The target was phage tail assembly chaperone protein (E, or 41 or 14) from Negativicutes: MAEEKQLEKIETVEAEVIDDEKVLKLKKPLSNGKSELVFDFEKINGYTLIRCEKASKKEDPSIAVQSLSQIYQAHVAAAAANVRYDDILSLNASDFTAACLKAQAFLLNTGR

The starting binder was a nanobody, numbered here sequentially along its chain: QVQLQESGGGLVQPGGSLRLSCAASGRTDSIYFDGWFRQAPGKGREFVASISSDGSNTDYTDSVKGRFTISRDNAKNTMYLQMNNLKPEDTATYYCAREDVPSASFSEEDVDHWGQGTQVTVSS

All structures and binding effects described here were computed, not measured.

## Design 1: I31V and P102F

The nanobody's I31, in CDR1, lay against target K43, I44 and A79, while P102, in CDR3, rested on target A79 and R84. Substituting both was predicted to be neutral, so the starting sequence remained the running best. The shorter V31 gave up I44 and F102 kept only A79, so the added ring found no new partner.

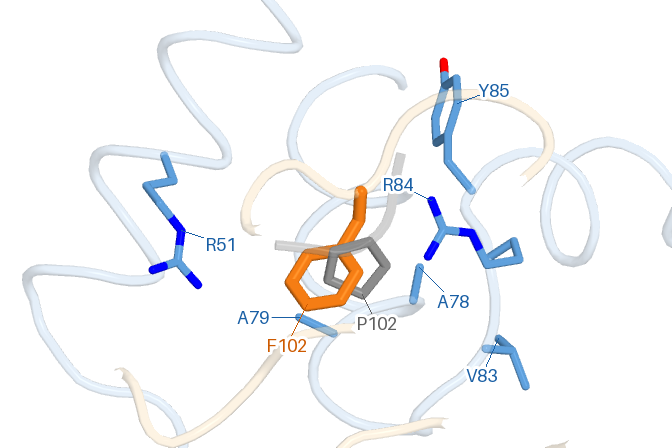
P102F near target A79 and R84, with the old side chain gray, the new one orange and target residues blue. Each close-up shows one of several predicted models, with close polar atoms joined by dashes; only those that persist from model to model count as bonds in the text.

## Design 2: D54N, P102F and A104S

In CDR2, D54 hydrogen-bonded through its backbone to target N82. P102 touched target A79 and R84, and A104 paired backbones with target D86. This combination outperformed the start in silico and became the running best. N54 added a hydrogen bond to N82, F102 settled against target T48, R51 and C52, and S104 only grazed D86. The neutral amide may have suited N82, though no substitution was tested alone.

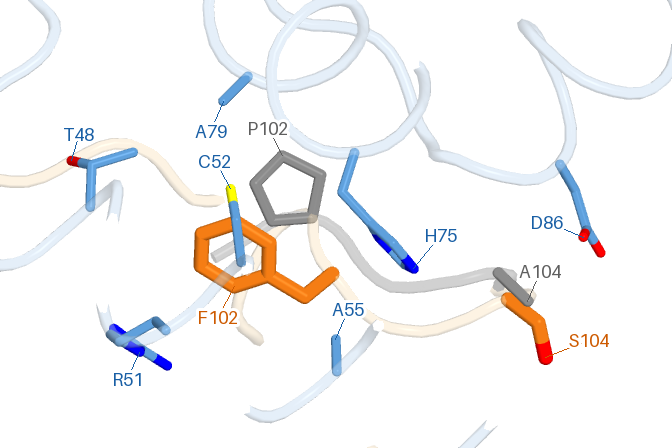
P102F and A104S with target T48, R51, C52 and D86.

## Design 3: F33W, N54D and S105G

F33, in CDR1, covered target N82, V83 and R84. N54 bonded to N82, and S105 skimmed target R84 and D86. Changing them produced a large predicted loss. No reliable complex emerged. Tryptophan may have been too bulky, but the restored charge at 54 or the flexible glycine could also have contributed.

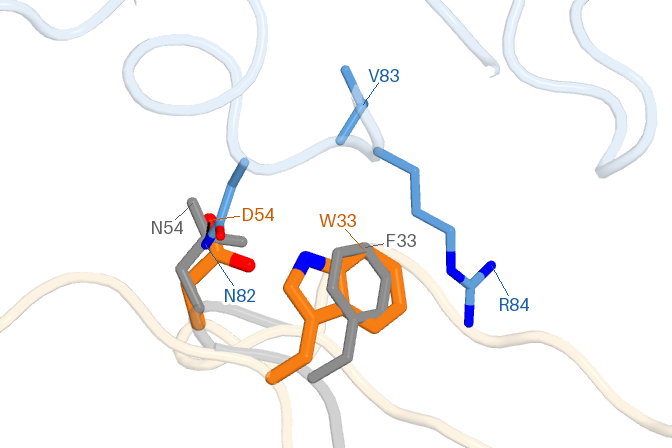
F33W and N54D beside target N82, V83 and R84.

## Design 4: D100L and S103T

In CDR3, D100 formed a salt bridge with target R51, while S103 only brushed target R84 and Y85. The pair was expected to enhance affinity and was carried forward. L100 lay against R51, whose long aliphatic stem can accommodate a nonpolar neighbor. T103 contacted Y85 and made backbone hydrogen bonds with it and target D86, and F102 also bonded to Y85. Threonine favors extended backbones, which may have supported this pairing.

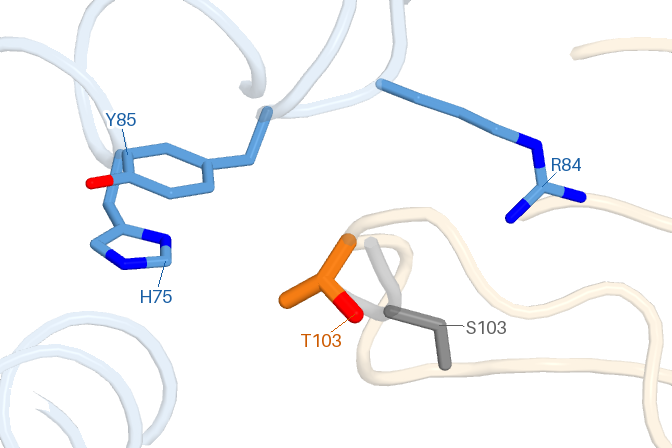
S103T with target H75, R84 and Y85.

## Design 5: S53R, V101M and S105A

S53, in CDR2, hydrogen-bonded to target N82, whereas V101 and S105 lightly touched target R51 and R84, respectively. The result was a much poorer predicted binder. M101 reached R51 and A105 stayed peripheral, but R53 lost its bonds to N82, and neighboring S52 and N54 lost bonds there too. The long arginine probably disturbed a closely fitted loop.

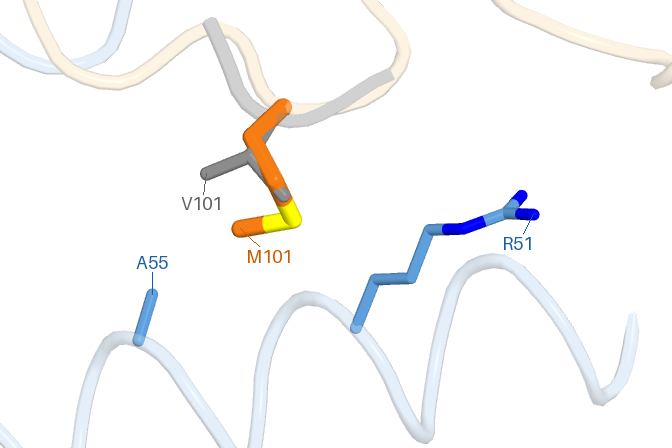
V101M near target R51 and A55.

## Design 6: S50N, N57R and T58S

These CDR2 substitutions replaced S50, which grazed target R84, N57, which touched target V83 and bonded to N32, and T58, whose backbone also bonded to N32. Together they were predicted to be strongly deleterious. N50 remained marginal, R57 gained a salt bridge with target D87, and S58 lost steady contact. Hydrogen bonds to target K34, N82 and Y85 disappeared as well, apparently outweighing the new charge pair.

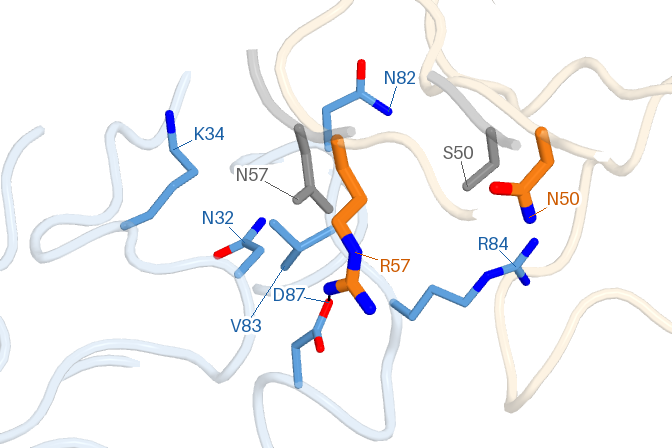
N57R and S50N with target N32, V83, R84 and D87.

## Design 7: I31T, V101I and S104G

I31 nestled against target K43, I44 and A79, while V101 and S104 sat at the fringes of target R51 and D86. The new design badly underperformed the running best in silico. T31 and G104 made only faint contacts, I101 made no lasting ones, and F102 left A79. A polar threonine plausibly suited the patch around A79 less well than a hydrocarbon side chain.

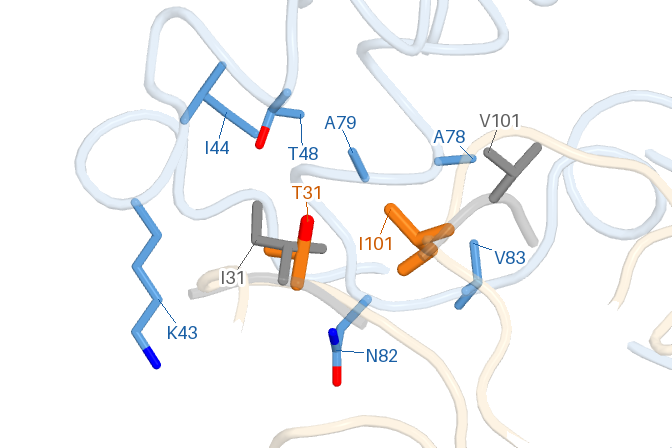
I31T and V101I with target K43, I44, T48 and A79.

## Design 8: F33E and S52N

F33 spanned target N82, V83 and R84, and S52, in CDR2, hydrogen-bonded to N82. Replacing them was expected to reduce affinity sharply. E33 formed a salt bridge with R84, but N52 scarcely reached N82, and the backbone bonds from S53 and N54 to that residue vanished. A charge pair seemed a poor exchange for the ring's broad coverage and the CDR2 bonds.

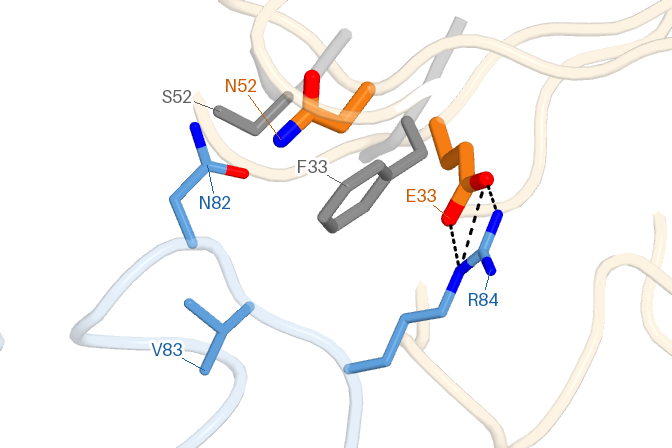
F33E and S52N beside target N82, V83 and R84.

## Design 9: F102L and S105V

In the running best, F102 rested on target A79 and R84 and paired backbones with target Y85, while S105 brushed R84. These substitutions gave a predicted loss. L102 kept the backbone bond but lost the packing, V105 stayed marginal, and T103 lost its bond to Y85. Leucine may have filled the space less completely than the ring.

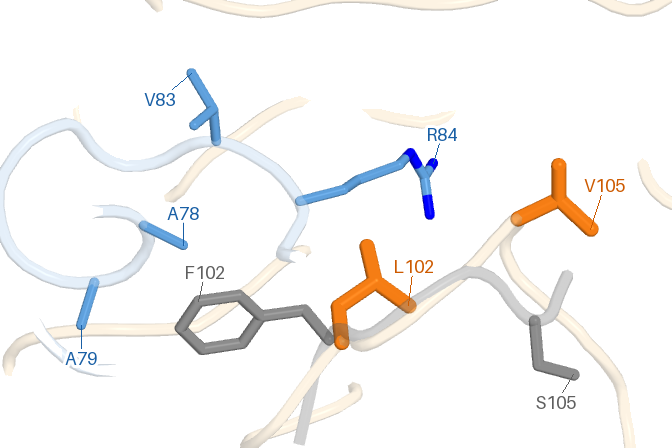
F102L and S105V with target A79, V83 and R84.

## Design 10: S52K and S53K

Both CDR2 serines hydrogen-bonded to target N82. With lysines in their place, the nanobody was a far poorer predicted binder. Its position on the target could not be modelled with confidence. Long, positive side chains probably crowded N82, and may have been repelled by target R84.

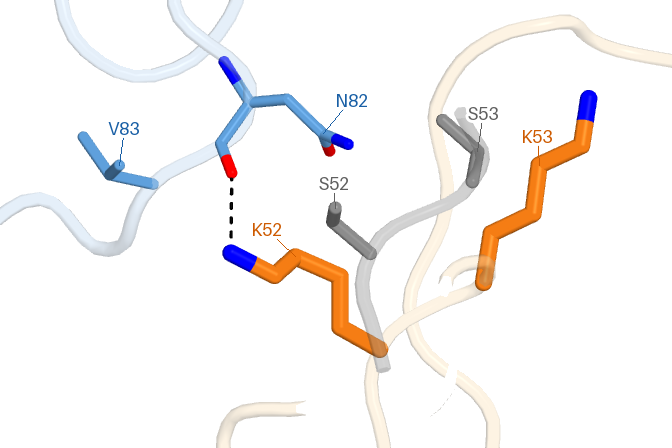
S52K and S53K beside target N82 and V83.

## Design 11: S30G, I31V and F106M

S30 bonded to the backbone of target K43, I31 touched target K43, I44 and A79, and F106, in CDR3, leaned on target R84. The trio yielded a predicted gain and became the running best. G30 and M106 made only light contacts, but V31 held K43 and A79. The backbones of D29 and V31 now bonded to target T48, and that of T28 to target N45, although D29 lost its salt bridge with target R51. Glycine may have let CDR1 reseat itself, since I31V had not brought these bonds in design 1.

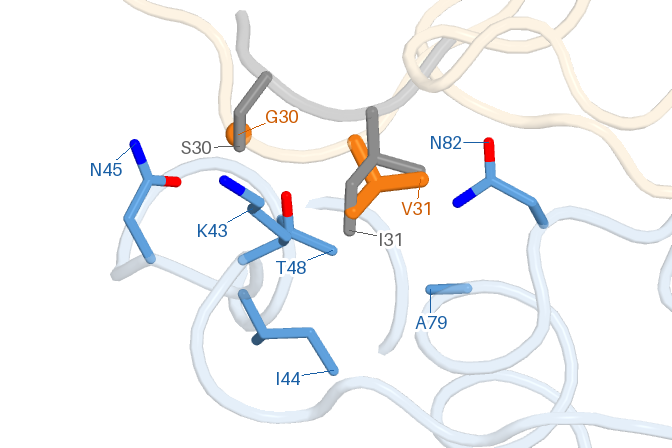
I31V and S30G with target K43, N45, T48 and A79.

## Design 12: R27I and F33L

R27, in CDR1, lay against target Y47, close to the like charge of target R51, and F33 covered target N82 through R84. The substitutions were predicted to be highly deleterious. No dependable binding arrangement was found. Any relief of repulsion apparently failed to offset shrinking these side chains.

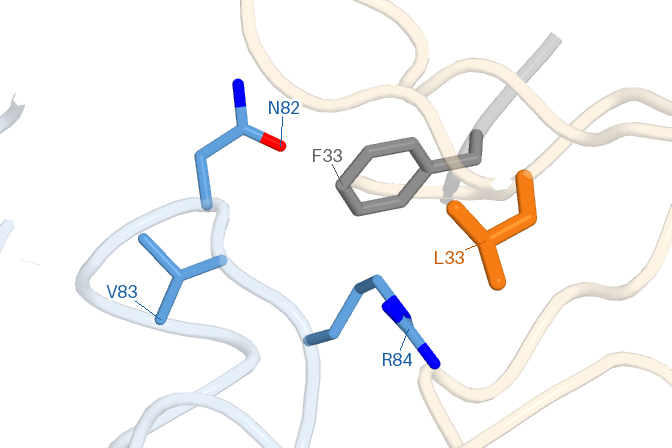
F33L beside target N82, V83 and R84.

## Design 13: G55A and D112E

G55, in CDR2, grazed target N82, and D112, in CDR3, formed a salt bridge with target R51. This conservative pair underperformed in silico. E112 kept the bridge and A55 had no stable contact, while CDR1 lost its backbone bonds to target N45 and T48. The local contacts did not explain that more distant change.

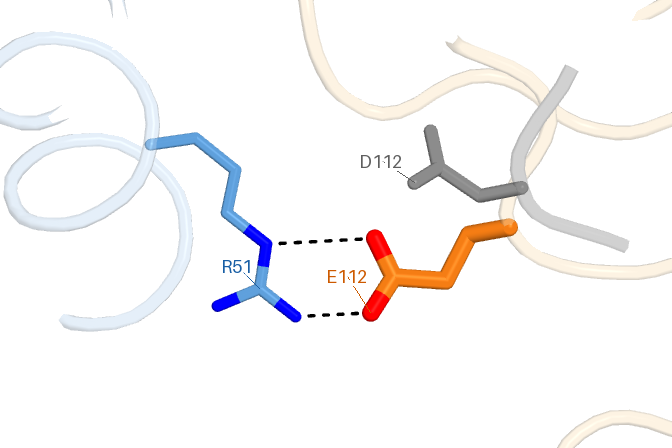
D112E with target R51.

## Design 14: V31I, F102P and T103G

V31 touched target K43 and A79 and bonded to T48. F102 covered target A79 and R84, and T103 paired backbones with target Y85 and D86. Changing all three was expected to reduce affinity greatly. I31 touched more residues, but CDR1 lost its bonds to target N45 and T48. P102 gave up A79, and G103 kept only the bond to Y85. Both loops had probably lost useful anchors.

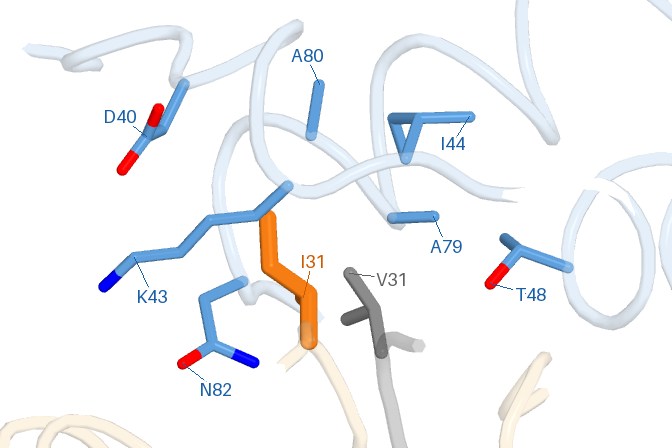
V31I among target D40, K43, A79, A80 and N82.

## Design 15: S52T, V101N and F102L

S52 bonded to target N82, V101 now rested on target R51, and F102 contacted target A79, R84 and Y85. A large predicted loss followed. T52 touched N82 without bonding, N101 only skimmed R51, and L102 let go of R84. CDR1 again lost bonds to target N45 and T48. Even threonine's extra methyl may have misaligned the hydroxyl at 52.

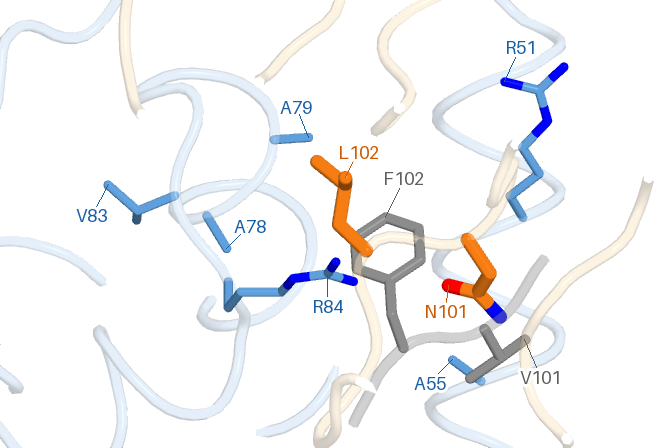
F102L and V101N with target R51, A79 and R84.

## Design 16: D29L, F33Y and F102L

D29's backbone bonded to target T48, F33 spanned target N82 through R84, and F102 contacted target A79, R84 and Y85. This design fell far short of the running best in silico. L29 met target Y47, which R27 no longer touched. Y33 retained only R84, and L102 only A79. The added hydroxyl at 33 may have shifted the ring, though the other substitutions also cost contacts.

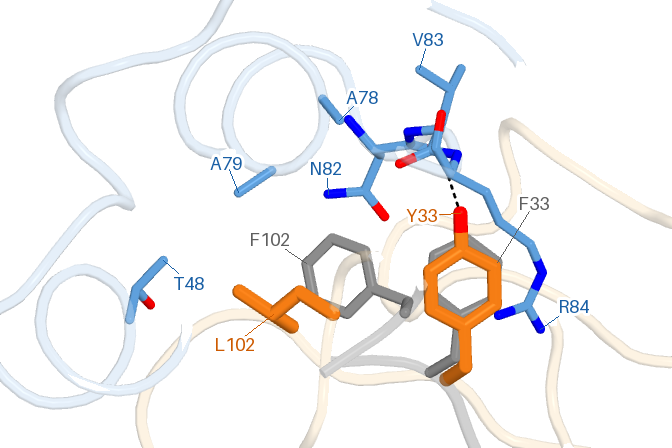
F102L and F33Y with target A79, N82, V83 and R84.

## Design 17: V31W, V101Y and M106W

V31 sat against target K43 and A79, V101 against target R51, and M106 at the edge of target R84. Introducing aromatics was predicted to be severely deleterious. W31 touched target A79 and N82, Y101 reached R51 and A55, and W106 lay on R84. However, CDR1's bonds to target N45 and T48 were lost, suggesting that the added bulk displaced the loop.

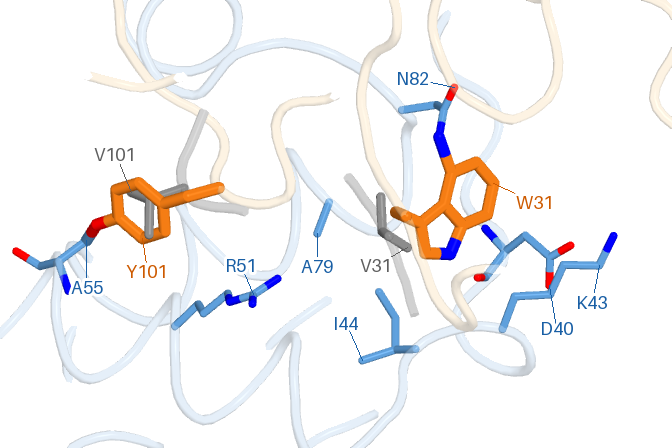
V31W and V101Y with target R51, A55, A79 and N82.

## What the predictions favored

Design 11 was the best overall, combining S30G, I31V, D54N, D100L, P102F, S103T, A104S and F106M. It was a far better predicted binder than the start, with a confidently modelled interface.

Its sequence was: QVQLQESGGGLVQPGGSLRLSCAASGRTDGVYFDGWFRQAPGKGREFVASISSNGSNTDYTDSVKGRFTISRDNAKNTMYLQMNNLKPEDTATYYCARELVFTSSMSEEDVDHWGQGTQVTVSS

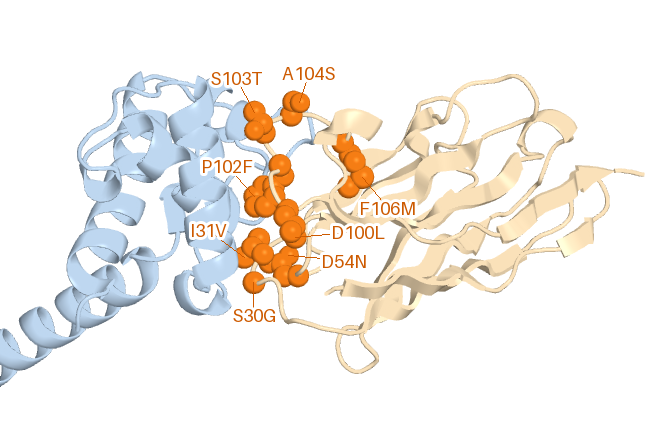
The final complex, with the target pale blue, the nanobody pale orange and side chains differing from the start as orange spheres.

Because substitutions came in groups, these preferences are inferences. Around target N82 through R84, the predictions favored phenylalanine at nanobody position 33 and compact polar residues in CDR2, namely S52, S53 and N54. Every design that altered 33, 52 or 53 was a large predicted loss.

In CDR3, they favored nonpolar L100 and V101 against target R51, with D112 supplying a countercharge. The ring of F102 covered target A79 and R84, and T103 paired backbones with target Y85 and D86. In CDR1, flexible G30 and small, nonpolar V31 accompanied backbone bonds to target N45 and T48.

The changes to avoid were long, positive side chains at 52 and 53, polar or bulky residues at 31, leucine at 102, and new salt bridges gained at the expense of close packing and backbone hydrogen bonds.